# Recognition of a 3CxxC-type domain-containing protein by a nanobody

The target was a 3CxxC-type domain-containing protein from Monopterus albus.

Target sequence: LNVWCPKLWQEIFDELLYNELDYEDQWTLHFDYNLTNEVTKEKRKTGWKVHSHCARGGFQCNTCSRRWSSVKVTVLFHYRLKKDQGTVIMRPFGQSCHRCSNEYNNKYYRPGFFEVEVKRALLRLFAKIRKNCYGEQDDYDDKSEVRNKVLTKPHEAGLCEACQLGICCKDVE

Starting nanobody, numbered sequentially: EVQLVESGGGVVQPGGSLRLSCVASRITIRRNDMAWYRQTPGNQRDWLATIDFAGDTYYADSVKGRFTVSRDNAKNTVYLQMNSLRPEDTALYYCRDVVFSYWGQGTLVTVSS

Co-folded model of the target and the binder:
């Protein structure tokens, strides 16, 4: 839960791909820990699309063993369908420990996720893929789930990697 | 470990030409988009050109018509042919695997009289 597990994302992606994205195109999932939310000139010209998701995640500091969770963990996806090849590249955004970070060293820990959070994120991504790559109508209402939880204050933007980069899911809505 | 190694940079006169190469090792680039970027001191990396896995090519407006990206999958290599070079093309040139997000070390191009 409190440890980043890319295997979990890959396993659930493959399971959901088989059950939920019934097209003949091959889709693969990759990780890029420097991914940004901007559609660069290159990405725009070569057909990539961007999707940002807000999820609940857990963290643990390797120094003081402090654990914490957040309902505002940003997960970013770039995706594209070209010919018969679908490609998803993702990045989870991290948070720093309140106790151990200082003005000169600010380590971001990558989030852990429950399986249900991973499934929710990927199902929303698949809805975007069906709509934007295959032209299907999107029957899923993303707005209702975004409004389920009011973010508690204070939000510590200085410890949030996504907020420092201006792509925090808190700021999207 | 995975490496992208650029070569072919050097000093050239304005109006001249250079051909850059990027050889990949420990990965096969055949199914990946490959891109060229450049960087001048104090600035962020600028995208120049991309060749996707299907062989389609894309260019930034600043280099369209002067630069040509190509690939030789048998040699696991991507090329950037640069023609009609200008002093403002002076930069460190990088190769990138867009899918796996690897960068090369860069090769320096200097355009001066």

All structures and effects on binding were predicted by computer, not measured.

## 1. Position 56

Leucine in place of Asp56, in the nanobody's CDR2, gave a far poorer predicted binder. The aspartate had formed a salt bridge with the target's Lys82, which a hydrocarbon side chain cannot do. The variant could not be placed reliably on the target, suggesting that this charge pair helped anchor it. Asp56 stayed.

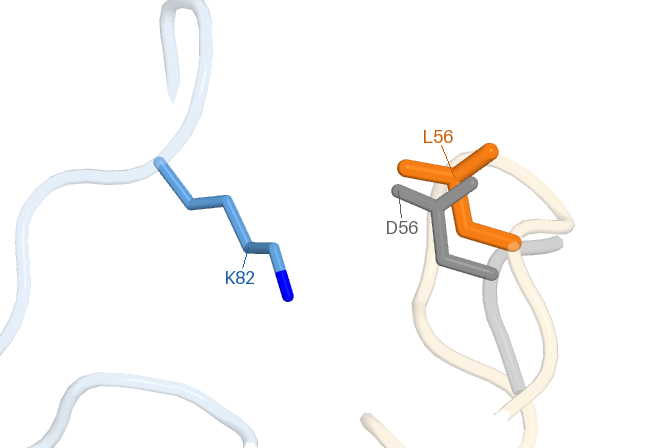
Leucine (orange) in place of Asp56 (gray), with the target's Lys82 (blue). In every panel, a dashed line is a polar contact in that particular model; some don't hold up in repeat predictions, and the text doesn't count them.

## 2. Positions 54 and 99

With serine in place of Ala54 and isoleucine in place of Val99, the modelled interface improved. Serine lay against the target's Lys83, as alanine had. In CDR3, the larger isoleucine kept valine's contact with the target's His30 and also reached Trp48 and Thr87. Fuller packing may explain the gain, although neither edit was tested alone. Both entered the running best.

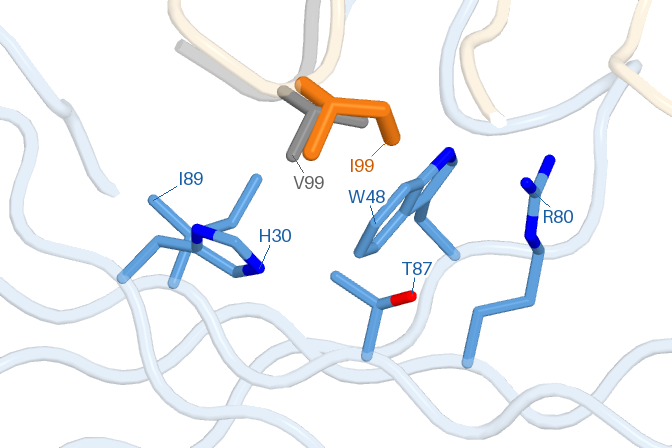
Isoleucine in place of Val99, with target residues His30, Trp48, Arg80, Thr87 and Ile89.

## 3. Positions 56 and 101

Glycine in place of both Asp56 and Ser101 sent computed binding down. Without side chains, these positions lost the salt bridge to the target's Lys82 and the hydrogen bond to its Asp32. The nanobody's Lys64 also came near the like-charged target Lys45. Any of these could have contributed, and the pair was dropped.

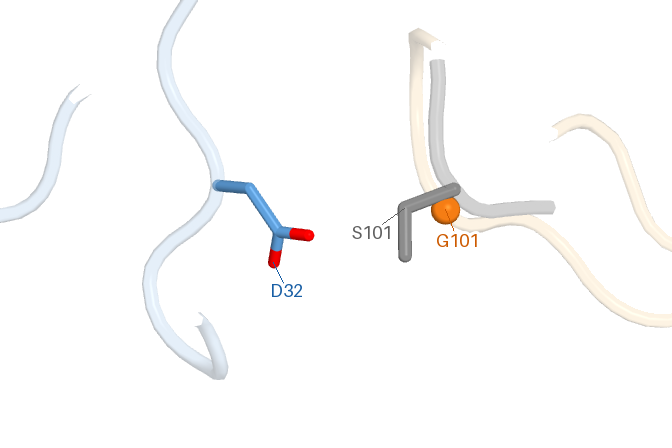
Glycine in place of Ser101, with the target's Asp32.

## 4. Position 100

Tyrosine in place of Phe100 left computed binding about level. The ring still rested on the target's His30, and the added hydroxyl allowed a hydrogen bond to it. That bond brought no evident gain, so the running best kept phenylalanine.

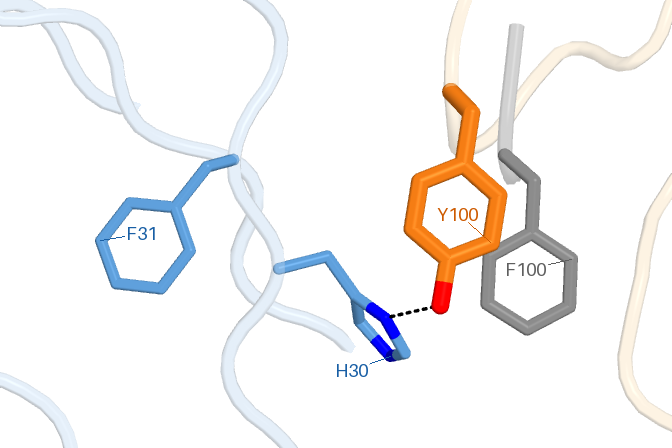
Tyrosine in place of Phe100, with the target's His30 and Phe31.

## 5. Positions 58 and 98

Phenylalanine in place of both Tyr58 and Val98 came out behind in the prediction. Phe58 still packed against the target's Lys45 and Thr46 but lacked the hydroxyl that had bonded to Lys82. Phe98 touched target Lys43 as well as Glu42, while its neighbours Ile99 and Phe100 lost contact with target Trp48 and His30, respectively. The missing bond or a displaced CDR3 could have been responsible. Neither edit was kept.

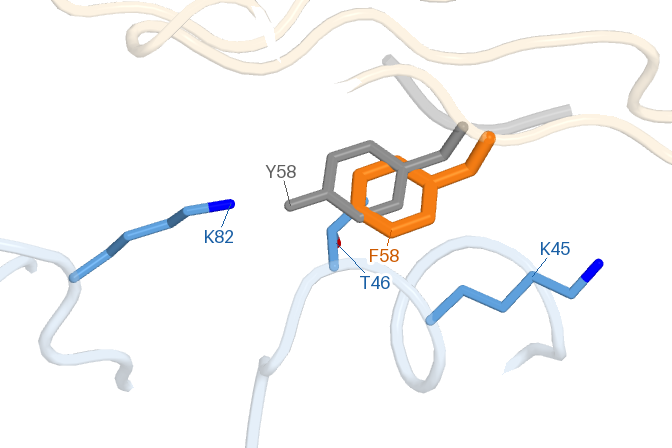
Phenylalanine in place of Tyr58, with the target's Lys45, Thr46 and Lys82.

## 6. Position 31

Histidine in place of Arg31, in CDR1, was predicted to be harmless. It gave up a salt bridge with the target's Asp84 and one hydrogen bond to Gln85, but preserved the backbone bond to Gln85. Arginine's side-chain contacts therefore seemed dispensable, though without a gain it remained.

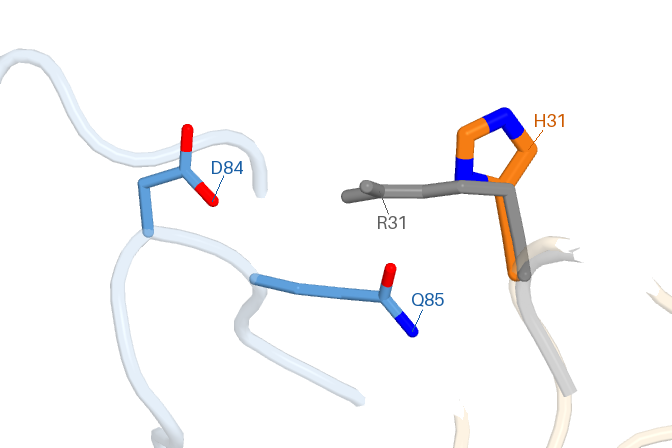
Histidine in place of Arg31, with the target's Asp84 and Gln85.

## 7. Position 101

The modelled interface deteriorated with arginine in place of Ser101. A salt bridge replaced serine's hydrogen bond to the target's Asp32, while the nanobody's Asp52 lost its packing against target Lys82. Despite the complementary charge, the long side chain may have fitted poorly. Serine was retained.

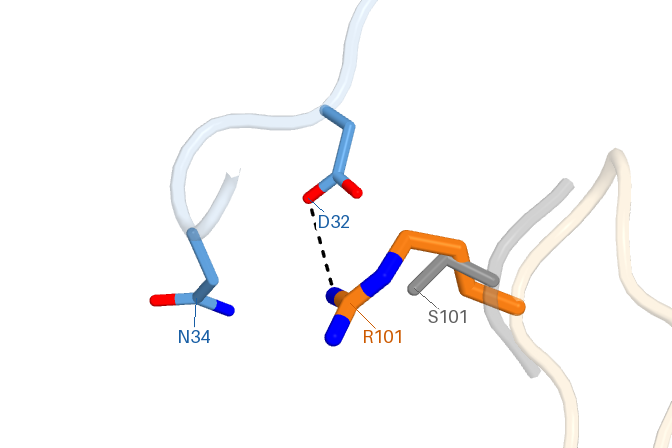
Arginine in place of Ser101, with the target's Asp32 and Asn34.

## 8. Positions 53 and 98

Glutamine in place of Phe53, together with tyrosine in place of Val98, made a much poorer predicted binder. Phe53 had lain against the target's Lys82 and Gln85, and Val98 against its Glu42. No dependable arrangement of the complex emerged, so contacts could not show whether removing one ring or adding the other did the damage. Both edits were discarded.

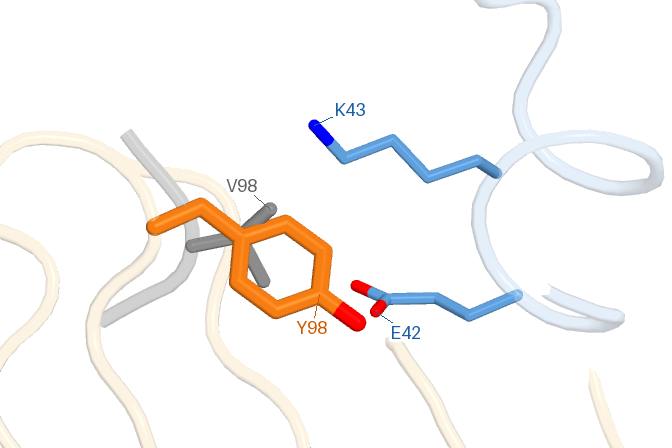
Tyrosine in place of Val98, laid onto the earlier design's pose, with the target's Glu42 and Lys43.

## 9. Positions 31 and 99

Computed binding fell sharply with tyrosine in place of Arg31 and valine in place of Ile99. The original residues had engaged the target's Asp84 and Gln85, and its His30, Trp48 and Thr87, respectively; the variant's placement was too uncertain for comparison. Because the starting design had accommodated valine, Tyr31 was the likelier culprit, though unproven. The running best stood.

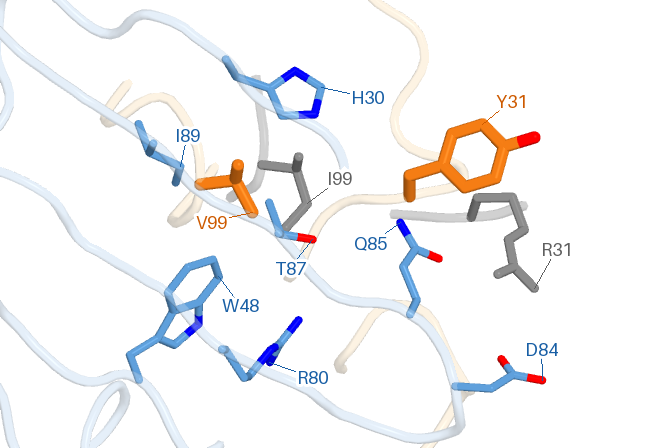
Valine in place of Ile99 and tyrosine in place of Arg31, with target residues His30, Trp48, Arg80, Asp84, Gln85, Thr87 and Ile89.

## 10. Position 35

Serine in place of Ala35, in CDR1, was predicted to be helpful. Alanine had only grazed the target's Glu42, whereas serine hydrogen-bonded to it. Giving the carboxylate a partner with little added bulk apparently outweighed the loss of packing between the nanobody's Val98 and that glutamate. Ser35 joined the running best.

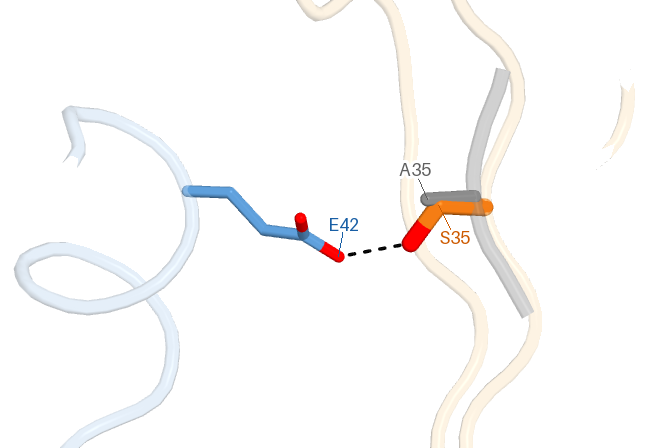
Serine in place of Ala35, with the target's Glu42.

## 11. Positions 53 and 98

The variant with leucine in place of Phe53 and alanine in place of Val98 came out far behind in the prediction. Leucine still met the target's Lys82 and Gln85. Valine had brushed target Glu42, Lys43 and Ile89, but alanine brushed only Ile89, and the nanobody's Arg31 lost its backbone bond to Gln85. Shrinking both side chains may have loosened the fit. Neither edit survived.

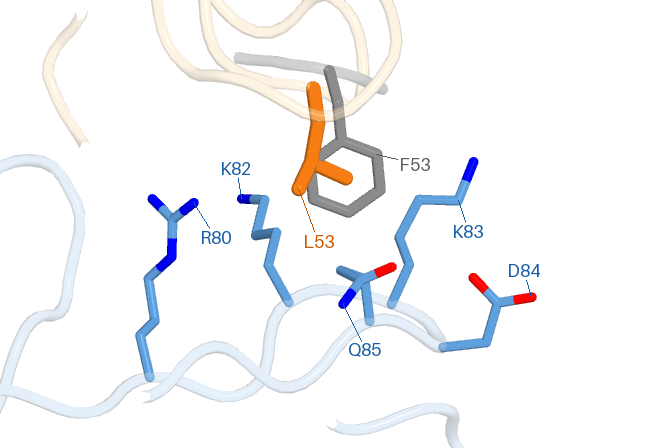
Leucine in place of Phe53, with the target's Arg80, Lys82, Lys83, Asp84 and Gln85.

## 12. Position 99

Histidine in place of Ile99 was predicted to be very harmful. It kept contact with the target's Trp48 and Thr87 but lost His30, which both valine and isoleucine had reached. A flat, polar ring probably suited this pocket less well than a branched hydrocarbon. Ile99 stayed.

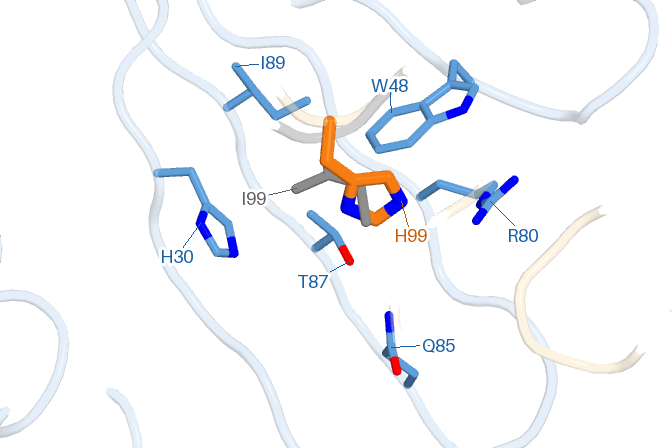
Histidine in place of Ile99, with target residues His30, Trp48, Arg80, Gln85, Thr87 and Ile89.

## 13. Positions 53 and 101

Glutamine in place of Phe53 and asparagine in place of Ser101 scarcely changed the prediction. Gln53 preserved the packing against target Lys82 and Gln85 and added hydrogen bonds to Arg80 and the Lys82 backbone. Asn101 touched target Asp32 without serine's bond, and the nanobody's Thr50 lost a bond to target Glu42. Gains and losses may have cancelled, and neither edit was adopted. Glutamine's acceptance here cast suspicion on Tyr98 in step 8.

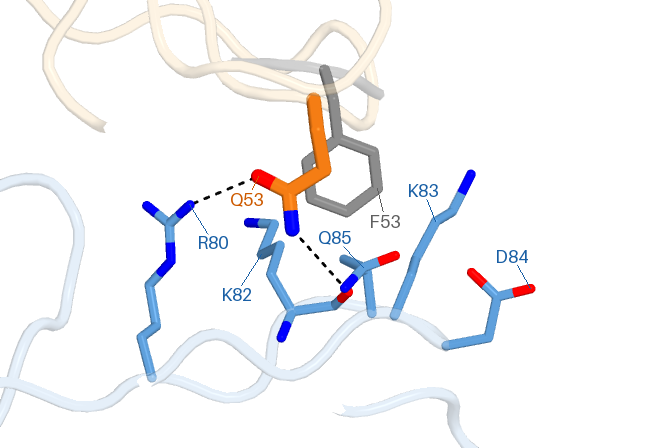
Glutamine in place of Phe53, with the target's Arg80, Lys82, Lys83, Asp84 and Gln85.

## 14. Position 98

With leucine in place of Val98, computed binding held roughly steady. Leucine packed against the target's Lys43 and Trp48, where valine had made only glancing contacts nearby. The position evidently had room for a slightly larger aliphatic group but gained little from it, and valine remained.

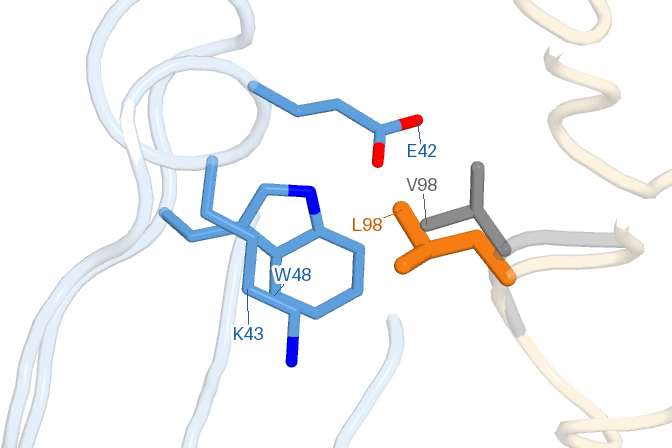
Leucine in place of Val98, with the target's Glu42, Lys43 and Trp48.

## 15. Position 101

Tyrosine in place of Ser101 yielded a poorer predicted binder. It spread across the target's Asp32 and Asn34 but did not hydrogen-bond to Asp32. As with arginine, bulk seemed a poor substitute for a compact polar group. The edit was rejected.

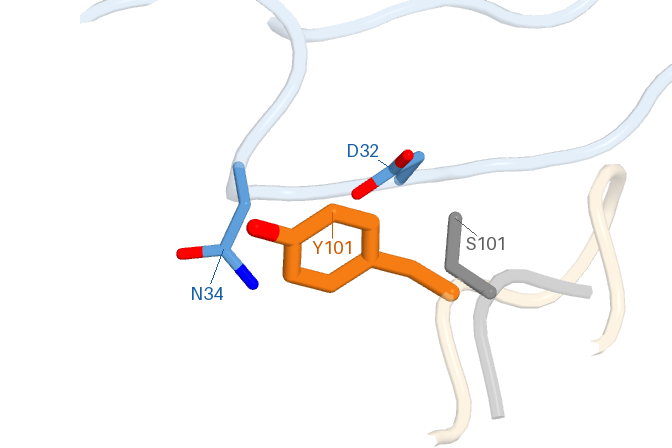
Tyrosine in place of Ser101, with the target's Asp32 and Asn34.

## 16. Position 100

Tyrosine in place of Phe100, now alongside Ser35, raised computed binding. It again added a hydrogen bond to the ring's packing against target His30. The nanobody's Arg96 also settled against target Glu42, near the like-charged Lys43, while Thr50 lost its bond to Glu42. Since the same edit had been neutral in step 4, its value may have depended on this rearrangement around Ser35. Tyr100 was carried forward.

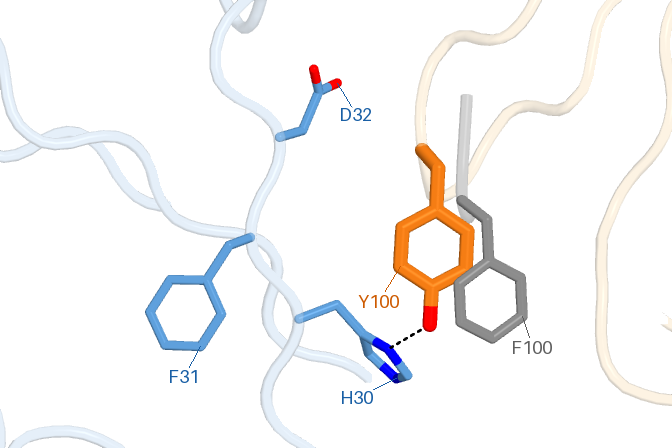
Tyrosine in place of Phe100, with the target's His30, Phe31 and Asp32.

## 17. Position 53

Leucine in place of Phe53, this time alone, lowered computed binding. It touched the same target residues, Lys82 and Gln85, while the nanobody's Arg96 lost its packing against target Glu42 and Thr50 regained its bond there. Leucine perhaps offered neither phenylalanine's broad face nor glutamine's hydrogen bonds. Phe53 was kept.

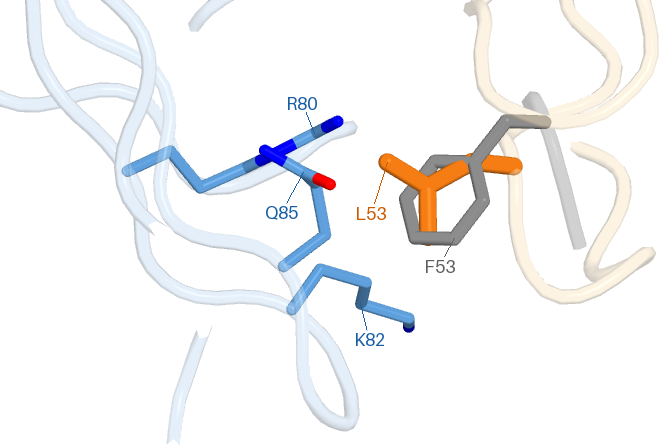
Leucine in place of Phe53, with the target's Arg80, Lys82 and Gln85.

## 18. Positions 53 and 59

With isoleucine in place of both Phe53 and Tyr59, the modelled interface deteriorated greatly. Ile53 still met the target's Lys82 and Gln85, but Ile59 lost tyrosine's faint contact with target Lys45. The nanobody's Val98 gained packing against target Trp48, and Arg96 lost it against Glu42. These modest shifts did not explain so large a fall, and both edits were set aside.

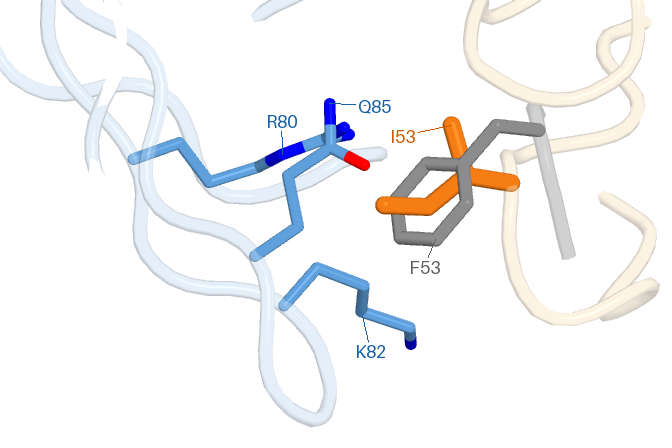
Isoleucine in place of Phe53, with the target's Arg80, Lys82 and Gln85.

## What the predictions favored

The best design came from step 16 and carried Ser35, Ser54, Ile99 and Tyr100. It was a far better predicted binder than the starting nanobody, with a confidently modelled interface.

Final sequence: EVQLVESGGGVVQPGGSLRLSCVASRITIRRNDMSWYRQTPGNQRDWLATIDFSGDTYYADSVKGRFTVSRDNAKNTVYLQMNSLRPEDTALYYCRDVIYSYWGQGTLVTVSS

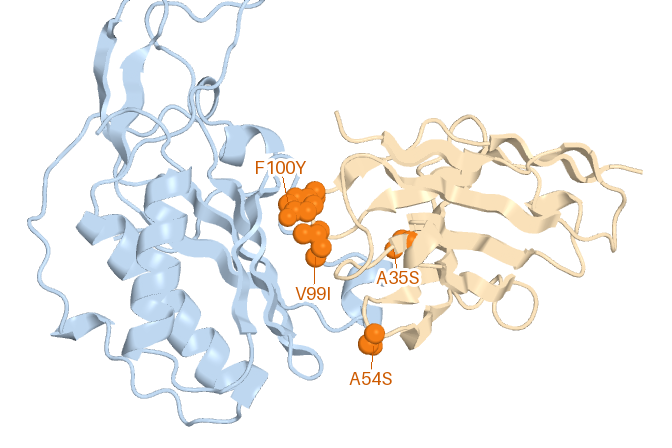
The final complex, with the target pale blue, the nanobody pale orange and side chains that differ from the start as orange spheres.

The predictions favored acidic partners for the target's basic strand residues: nanobody Asp52 and Asp56 at Lys82, supported by the Tyr58 hydroxyl, and Asp33 at Arg80. On the target's helix, Glu42 took a hydrogen bond from the small Ser35 and a salt bridge from Arg96, while the nanobody's Tyr37, Trp47, Thr50 and Tyr58 supplied packing.

Around the target's His30, the model preferred a branched hydrocarbon at nanobody position 99 and, with Ser35 present, tyrosine at 100. Target Asp32 suited a compact polar residue at 101. Target Gln85 was held by the backbone of nanobody residue 31 and by Phe53, for which glutamine was a plausible alternative.

The predictions argued against removing the charge at 56, histidine at 99, bulky residues at 101 and leucine at 53. Aromatic rings at 98 and tyrosine at 31 were also suspect, although they were tested only alongside other edits.